Nanobody design against a bacterial phosphoesterase

The target is a bacterial phosphoesterase: MHILVVSDSHGNTSNLKEAMLRHPEITRVLHCGDGEADIVALSAAYPSVRFDAVRGNCDLGALFPLRRLLRIAGRRIFMTHGHSYGTKYGVELLLERGRKDRADVVLFGHTHRRLIERQDGILLVNPGSIEGRFPARMATYVVLDLGDGVVTAEGYEL

The starting nanobody, numbered sequentially along its chain: QVQLQESGGGLVQAGGSLRLSCAASGTIGRIPNAGWYRQAPGKEREFVATIESDGSTNYADSVKGRFTISRDNAKNTVYLQMNSLKPEDTAVYYCAVLAITREDLDNPYLYWGQGTQVTVSS

Here is the predicted structure of the unmutated complex.
């Protein structure tokens, strides 16, 4: 099972749509925050795609929660935007939360910097910004592979 | 499975009031978060108001002080009281809920209603 992971779209609905079109077999999108308006637009336009999102620091509404623990294909996926976890200073608070929740995957955003690394059996992923503005010079996203083996992630650029 | 039915839209003169209702039905366990969004012709769907399970609310600046979101958890119903309506409020109003169903207590899902038309004449 493959999942599209994006973050920080900041009104660039077109880039998020392009990432979806490049992976037409993927019917589940996880958005790590700062894109409520983009998810509202795309969920209305693509009812066959499931969108799961969290609230970022720039989001105006509170439709999405600040954090989520999802269970997908037998995996525990903790997702948050990261602004409440001091992610501009490091990832230790996120990893501490992931260990507490026994997460297989921890997803975050906020920094606009793509990150894929494994620590303590946790796959830690920031997809970067799908908007593509400074400091991230290119729009980026991630695809998770929740197959029968170890969960993996692959980075992509638009 | 969750279905949302909006009601209470219609035609009203500027300065008037309407009350929208959104009744959720199906296998609902609970609704942590809900909101109202609106879409005018040729525009994208935009945020109007949200309410969380603890009663916390957020409003778009354009409606703050005029609109009030509320909820009745026993009826799984969300309301939008719209006062001092302006022609700029003319749109299809959509209810959105983030709902936890009895079949999947771990994964809340985003559900949309079909929309109700609000038309404010000058």
């Amino acid at each position: 099972m493959h999942i599209l992971v994006v973050s920080d779209s900041h009104g660039n609905t077109s880039n998020l749509k392009e990432a979806m079109l490049r992976h037409p077999e993927i019917t589940r999108v996880l958005h790590c925050g700062d894109g409520e308006a983009d998810i509202v637009a795309l969920s209305a336009a693509y009812p066959s795609v499931r969108f799961d999102a969290v609230r970022g620091n720039c989001d105006l509404g509170a439709l999405f929660p600040l954090r989520r623990l999802l269970r997908i294909a037998g995996r525990r996926i903790f997702m948050t935007h990261g602004h409440s976890y001091g992610t501009k200073y490091g990832v230790e608070l996120l990893l501490e939360r992931g260990r507490k929740d026994r997460a297989d995957v921890v997803l975050f955003g906020h920094t606009h910097r793509r990150l894929i690394e494994r620590q303590d059996g946790i796959l830690l992923v920031n997809p970067g910004s799908i908007e593509g503005r400074f400091p991230a010079r290119m729009a980026t996203y991630v695809v998770l592979d929740l197959g029968d083996g170890v969960v993996t992630a692959e980075g992509y650029e638009l | 499975q969750v279905q949302l039915q909006e009601s209470g839209g219609g035609l009203v003169q500027a300065g008037g009031s309407l009350r929208l209702s959104c009744a959720a039905s199906g296998t609902i366990g609970r609704i942590p978060n809900a909101g109202w969004y609106r879409q005018a012709p040729g525009k994208e769907r935009e945020f109007v108001a949200t309410i969380e399970s603890d009663g916390s609310t957020n409003y778009a600046d354009s409606v703050k002080g005029r609109f009030t979101i509320s909820r009745d958890n026993a009826k799984n119903t969300v309301y939008l009281q719209m006062n001092s309506l302006k022609p700029e409020d003319t749109a299809v109003y959509y209810c959105a809920v983030l709902a936890i169903t009895r079949e999947d207590l771990d994964n809340p899902y985003l559900y949309w209603g079909q929309g109700t038309q609000v038309t404010v004449s000058s």

All structures and binding effects here are computed, not measured.

Trial 1. Problem: Binder Asn58 (CDR2) grazes target Arg55, Leu60 and Ala62, while binder Leu98 (CDR3) rests against target Pro65. What comes of changing asparagine 58 to phenylalanine and leucine 98 to isoleucine? Solution: Predicted binding is weaker than at the start. Phe58 meets target Ala62 and Ile98 meets target Leu63 and Phe64, but binder Asn33 loses its hydrogen bond to the target's Leu63 backbone, which may outweigh the new packing.

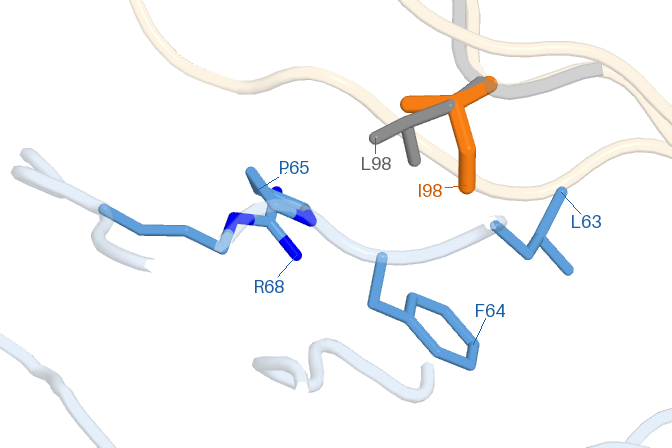
Leucine 98 (gray) to isoleucine (orange), with target Leu63, Phe64 and Pro65 in blue. Dashes in these pictures mark polar contacts in a single prediction; only those that persist from model to model count as bonds in the text.

Trial 2. Problem: Binder Pro108 (CDR3) hydrogen-bonds through its backbone to target Arg68. What if we change proline 108 to leucine and the peripheral asparagine 58 to threonine? Solution: A predicted gain makes this the current lead. Leu108 lies against target Arg68 and adds a backbone hydrogen bond to target Arg50. Removing proline's rigid ring may let the loop settle, though neither change is tested alone.

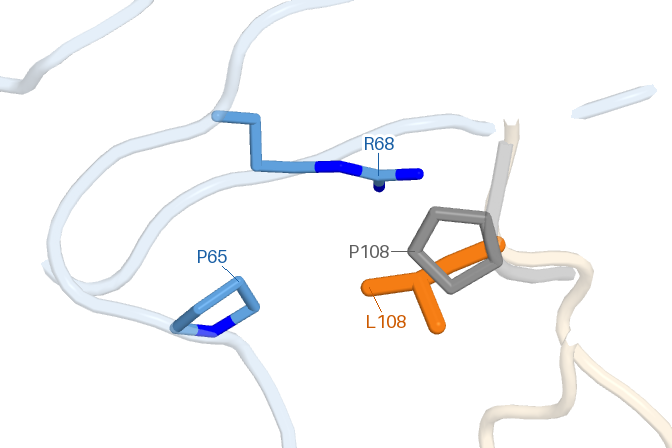
Proline 108 to leucine, with target Pro65 and Arg68.

Trial 3. Problem: In the binder's CDR3, Leu98 now contacts target Leu63 and Phe64, and Asp106 forms a salt bridge with target Arg71. How do leucine 98 to threonine and aspartate 106 to asparagine fare? Solution: The pair is predicted to weaken binding greatly. Thr98 keeps both contacts and hydrogen-bonds to the target's Leu63 backbone, but Asn106 scarcely reaches Arg71. The lost charge pairing is a likely cost.

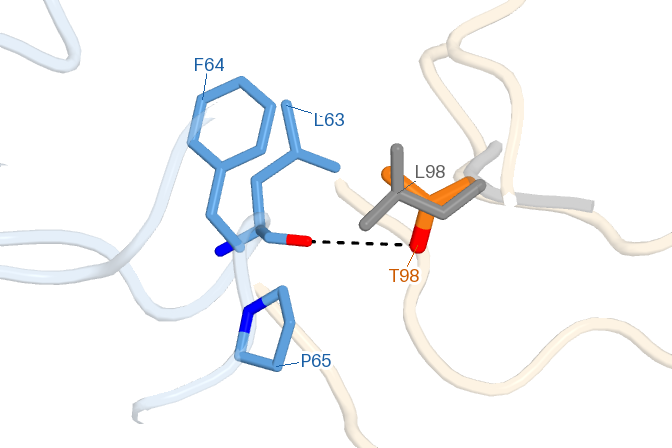
Leucine 98 to threonine, with target Leu63, Phe64 and Pro65.

Trial 4. Problem: Binder Thr50 (CDR2) touches target Ala62 and Leu63, hydrogen-bonding to the Ala62 backbone, while binder Leu108 bonds to target Arg50 and Arg68. What follows from threonine 50 to leucine and leucine 108 to arginine? Solution: Predicted binding is far weaker. The complex cannot be modelled reliably, so a lost hydroxyl and repulsion between arginines are only possible explanations.

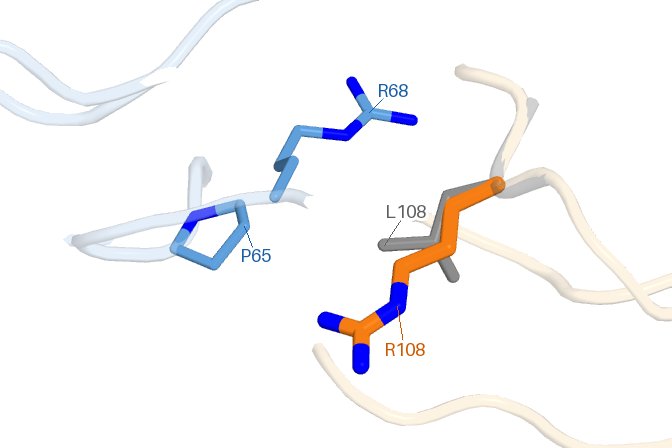
Leucine 108 to arginine, with target Pro65 and Arg68.

Trial 5. Problem: Binder Asp106 pairs with target Arg71, and binder Leu108 leans on target Arg68. What about aspartate 106 to tyrosine and leucine 108 to tyrosine? Solution: The pair is predicted to be tolerated, without displacing the current lead. Tyr108 keeps only the backbone bonds. Tyr106 lies against Arg71 and hydrogen-bonds to it, perhaps compensating for the salt bridge.

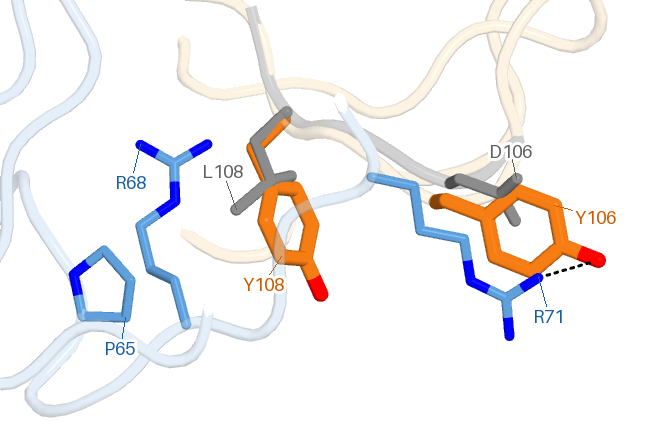
Aspartate 106 and leucine 108 to tyrosine, with target Pro65, Arg68 and Arg71.

Trial 6. Problem: Binder Asn33 (CDR1) hydrogen-bonds to the backbone of target Ala62 and Leu63, and binder Leu98 covers target Leu63 and Phe64. What do asparagine 33 to serine and leucine 98 to phenylalanine do? Solution: They bring a large predicted loss, with no dependable structure. Serine may be too short for those bonds, or phenylalanine too bulky.

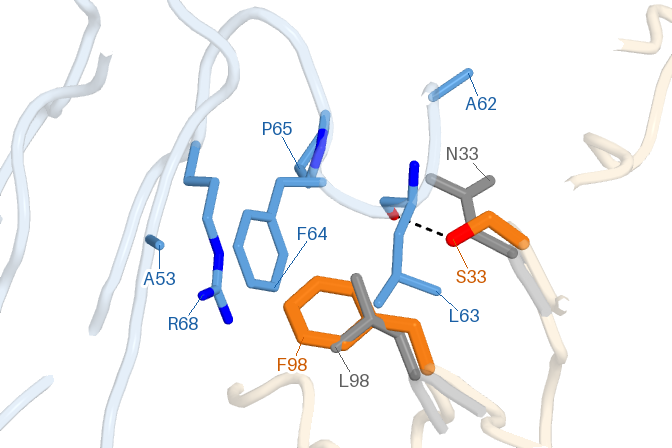
Asparagine 33 to serine and leucine 98 to phenylalanine, with target Ala62, Leu63 and Phe64.

Trial 7. Problem: Binder Ala34 (CDR1) just brushes target Leu63, while binder Leu108 engages target Arg50 and Arg68. What happens with alanine 34 to phenylalanine and leucine 108 to asparagine? Solution: The variant is predicted to bind much worse. Asn108 retains the backbone bonds without the Arg68 packing, Phe34 gains nothing, and binder Ala96 loses target Leu63. Since trial 5 tolerates losing that Arg68 packing, crowding by Phe34 seems plausible.

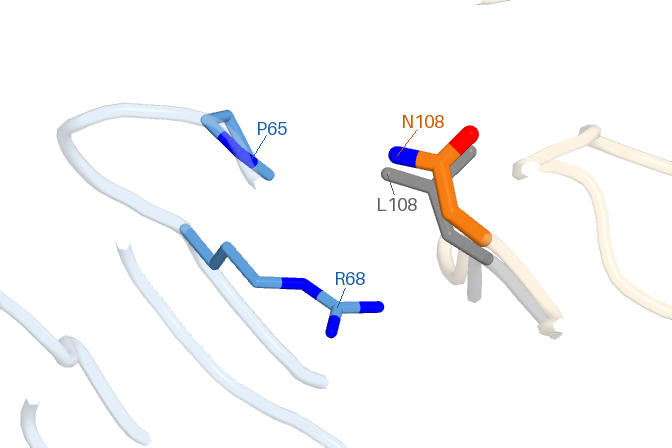
Leucine 108 to asparagine, with target Pro65 and Arg68.

Trial 8. Problem: Binder Asn33 holds the backbone of target Ala62 and Leu63, and neighboring Ala34 skims Leu63. How do asparagine 33 to isoleucine and alanine 34 to tyrosine turn out? Solution: Together they are predicted to be very damaging. Ile33 still touches Leu63, but its side chain cannot hydrogen-bond, and Tyr34 makes no lasting contact. Binder Thr50 also loses its bond to Ala62, suggesting a loosened grip on this target loop.

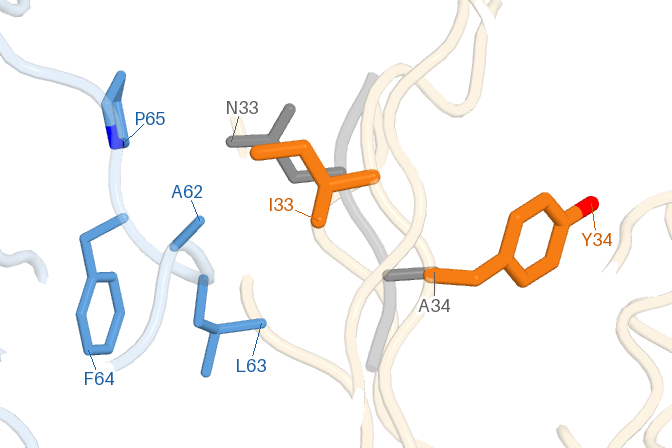
Asparagine 33 to isoleucine and alanine 34 to tyrosine, with target Ala62 and Leu63.

Trial 9. Problem: Binder Thr58 lightly touches target Leu60 and Ala62, and binder Leu110 (CDR3) sits against target Phe64. What results from threonine 58 to glutamate and leucine 110 to tyrosine? Solution: The predicted loss is large. No trustworthy placement emerges, so contacts cannot explain it, although tyrosine may be too large or polar beside Phe64.

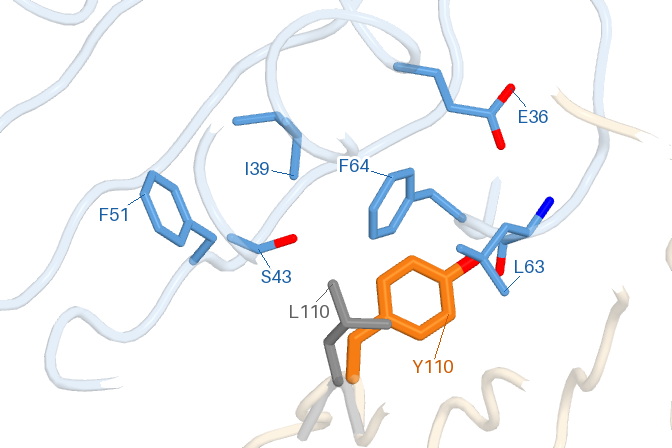
Leucine 110 to tyrosine, overlaid on the earlier design's pose, with target Glu36, Leu63 and Phe64.

Trial 10. Problem: Binder Asn33 and Leu98 both contact target Leu63. What is the effect of asparagine 33 to arginine and leucine 98 to phenylalanine? Solution: Predicted binding is much weaker, and the binder's position is uncertain. Two larger side chains may overcrowd this target loop.

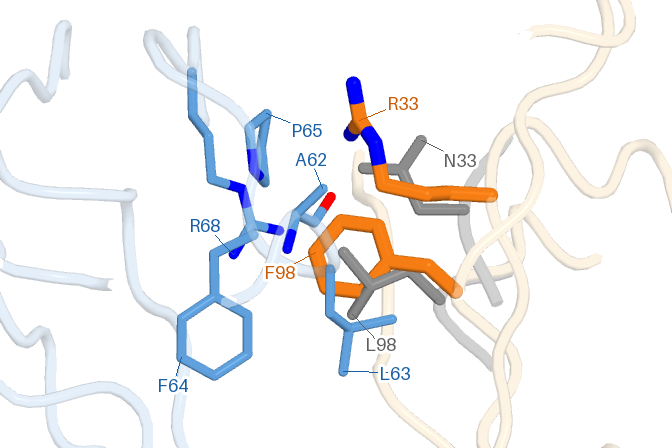
Asparagine 33 to arginine and leucine 98 to phenylalanine, with target Ala62, Leu63 and Phe64.

Trial 11. Problem: Binder Thr50 hydrogen-bonds to the target's Ala62 backbone, and binder Tyr109 (CDR3) to target Arg50. What if we change threonine 50 to leucine and tyrosine 109 to glutamine? Solution: This is predicted to weaken binding sharply. Both new residues keep their packing but lack the hydrogen bonds. In the binder's framework, Tyr37 loses its bond to target Glu36 and Phe47 leaves target Leu60 and Gly61, so the disturbance appears to spread.

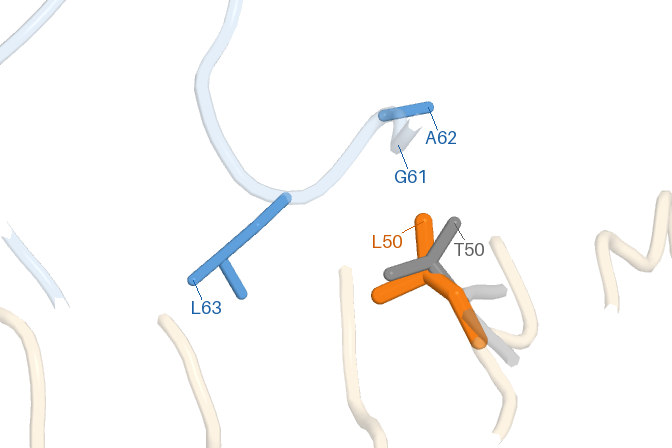
Threonine 50 to leucine, with target Gly61, Ala62 and Leu63.

Trial 12. Problem: Binder Glu52 (CDR2) forms a salt bridge with target Arg55, and binder Asn107 (CDR3) bonds to the target's Arg71 backbone. How do glutamate 52 to tyrosine and asparagine 107 to glutamine fare? Solution: The design is predicted to bind far worse. Gln107 keeps its bond, and Tyr52 hydrogen-bonds to target Arg55 and the Ala62 backbone. However, the salt bridge goes and binder Asn33 and Thr50 lose their Ala62 bonds, probably a poor exchange.

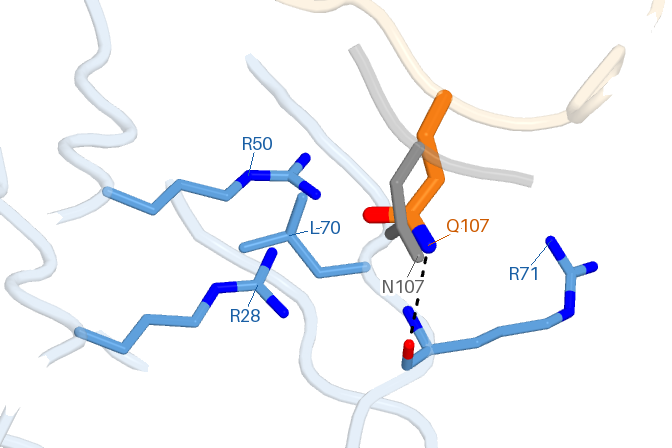
Asparagine 107 to glutamine, with target Arg50, Leu70 and Arg71.

Trial 13. Problem: Binder Thr58 grazes target Leu60 and Ala62, while binder Tyr109 rests on and bonds to target Arg50. What about threonine 58 to asparagine and tyrosine 109 to arginine? Solution: Predicted binding is essentially unchanged, and the current lead stays. Asn58 remains peripheral. Arg109 lies against Arg50 despite their like charges, so packing may offset repulsion.

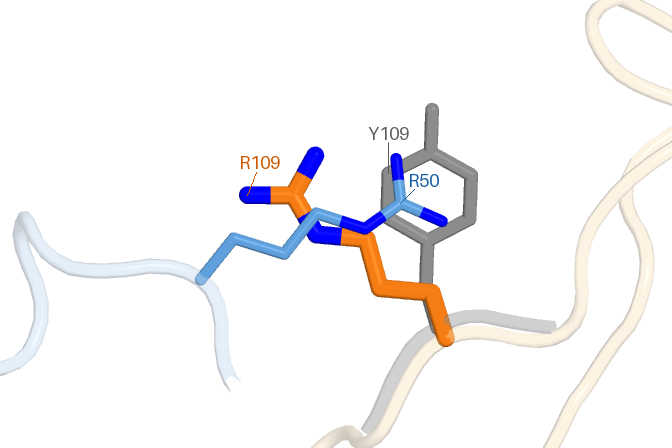
Tyrosine 109 to arginine, with target Arg50.

Trial 14. Problem: Binder Leu98 contacts target Leu63 and Phe64, and binder Leu108 bonds to target Arg50 and Arg68. What comes of leucine 98 to phenylalanine and leucine 108 to phenylalanine? Solution: A large predicted loss follows. Phe98 shifts onto target Phe64, Pro65 and Arg68, and Phe108 keeps only the Arg68 bond. Binder Asp104 gains a salt bridge to target Arg50, but binder Asn33, Asp106 and Tyr109 lose polar contacts, suggesting that the added bulk displaces the loops.

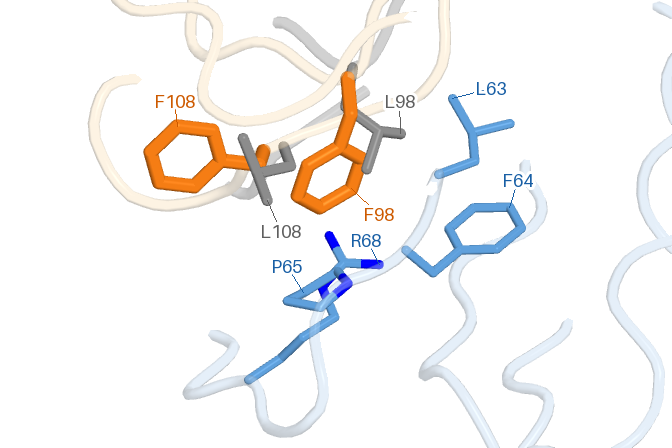
Leucines 98 and 108 to phenylalanine, with target Phe64, Pro65 and Arg68.

Trial 15. Problem: Binder Pro32 (CDR1) has no consistent target contact, and binder Asp106 pairs with target Arg71. What happens with proline 32 to aspartate and aspartate 106 to glutamate? Solution: Predicted binding is stronger, making this the current lead. Glu106 keeps the salt bridge and Asp32 stays unengaged. Binder Trp112 gains packing against target Ser43, while binder Leu108 loses its packing against target Arg68. Glutamate's longer reach may help, but the contacts do not settle the cause.

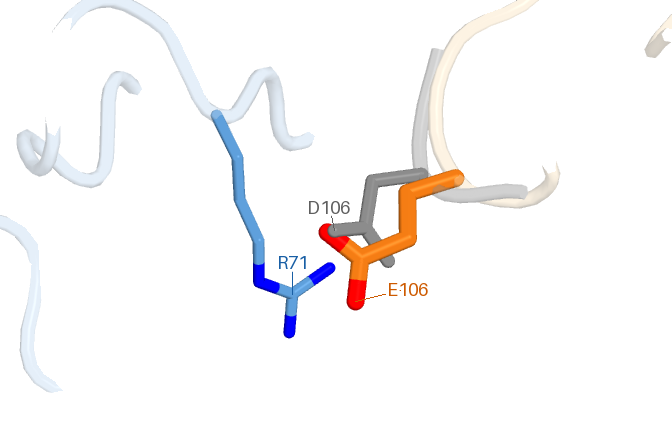
Aspartate 106 to glutamate, with target Arg71.

The best design combines proline 32 to aspartate, asparagine 58 to threonine, aspartate 106 to glutamate and proline 108 to leucine. Its interface is modelled confidently, and it is predicted to bind far better than the start: QVQLQESGGGLVQAGGSLRLSCAASGTIGRIDNAGWYRQAPGKEREFVATIESDGSTTYADSVKGRFTISRDNAKNTVYLQMNSLKPEDTAVYYCAVLAITREDLENLYLYWGQGTQVTVSS

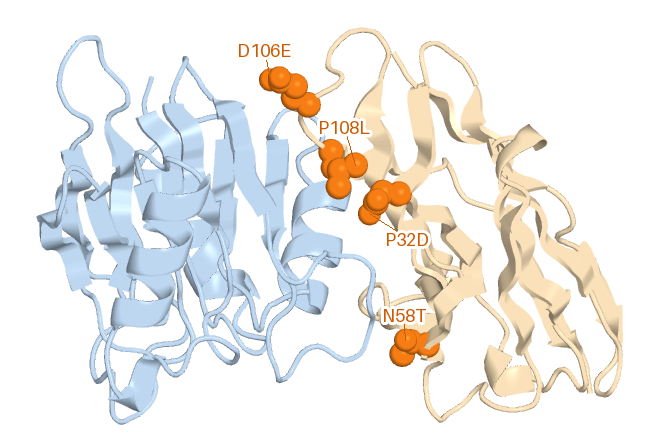
The final complex, with the target pale blue, the binder pale orange and the changed side chains as orange spheres.

The predictions favor a close fit around the target loop from Leu60 to Pro65. On the binder, this means small polar Asn33 and Thr50 bonding to that loop's backbone, leucines at 98 and 110 covering its hydrophobic side chains, and Glu52 pairing with nearby target Arg55. Framework Phe47 also meets the loop, while Tyr37, Arg45 and Trp112 cover the target helix around Val40, although these positions are never varied.

Along the target's arginine-rich strands, the predictions favor glutamate at binder position 106 facing target Arg71, backbone-mediated bonds at binder Asn107 and Leu108, and binder Tyr109 against target Arg50. Tyrosines at 106 and 108, or arginine at 109, appear tolerable.

Because changes come in pairs, individual blame is uncertain. Still, the predictions disfavor binders with aromatic rings at 34, 52, 98 or 110, replacements for Asn33 or Thr50, or a residue at 106 that lets go of target Arg71.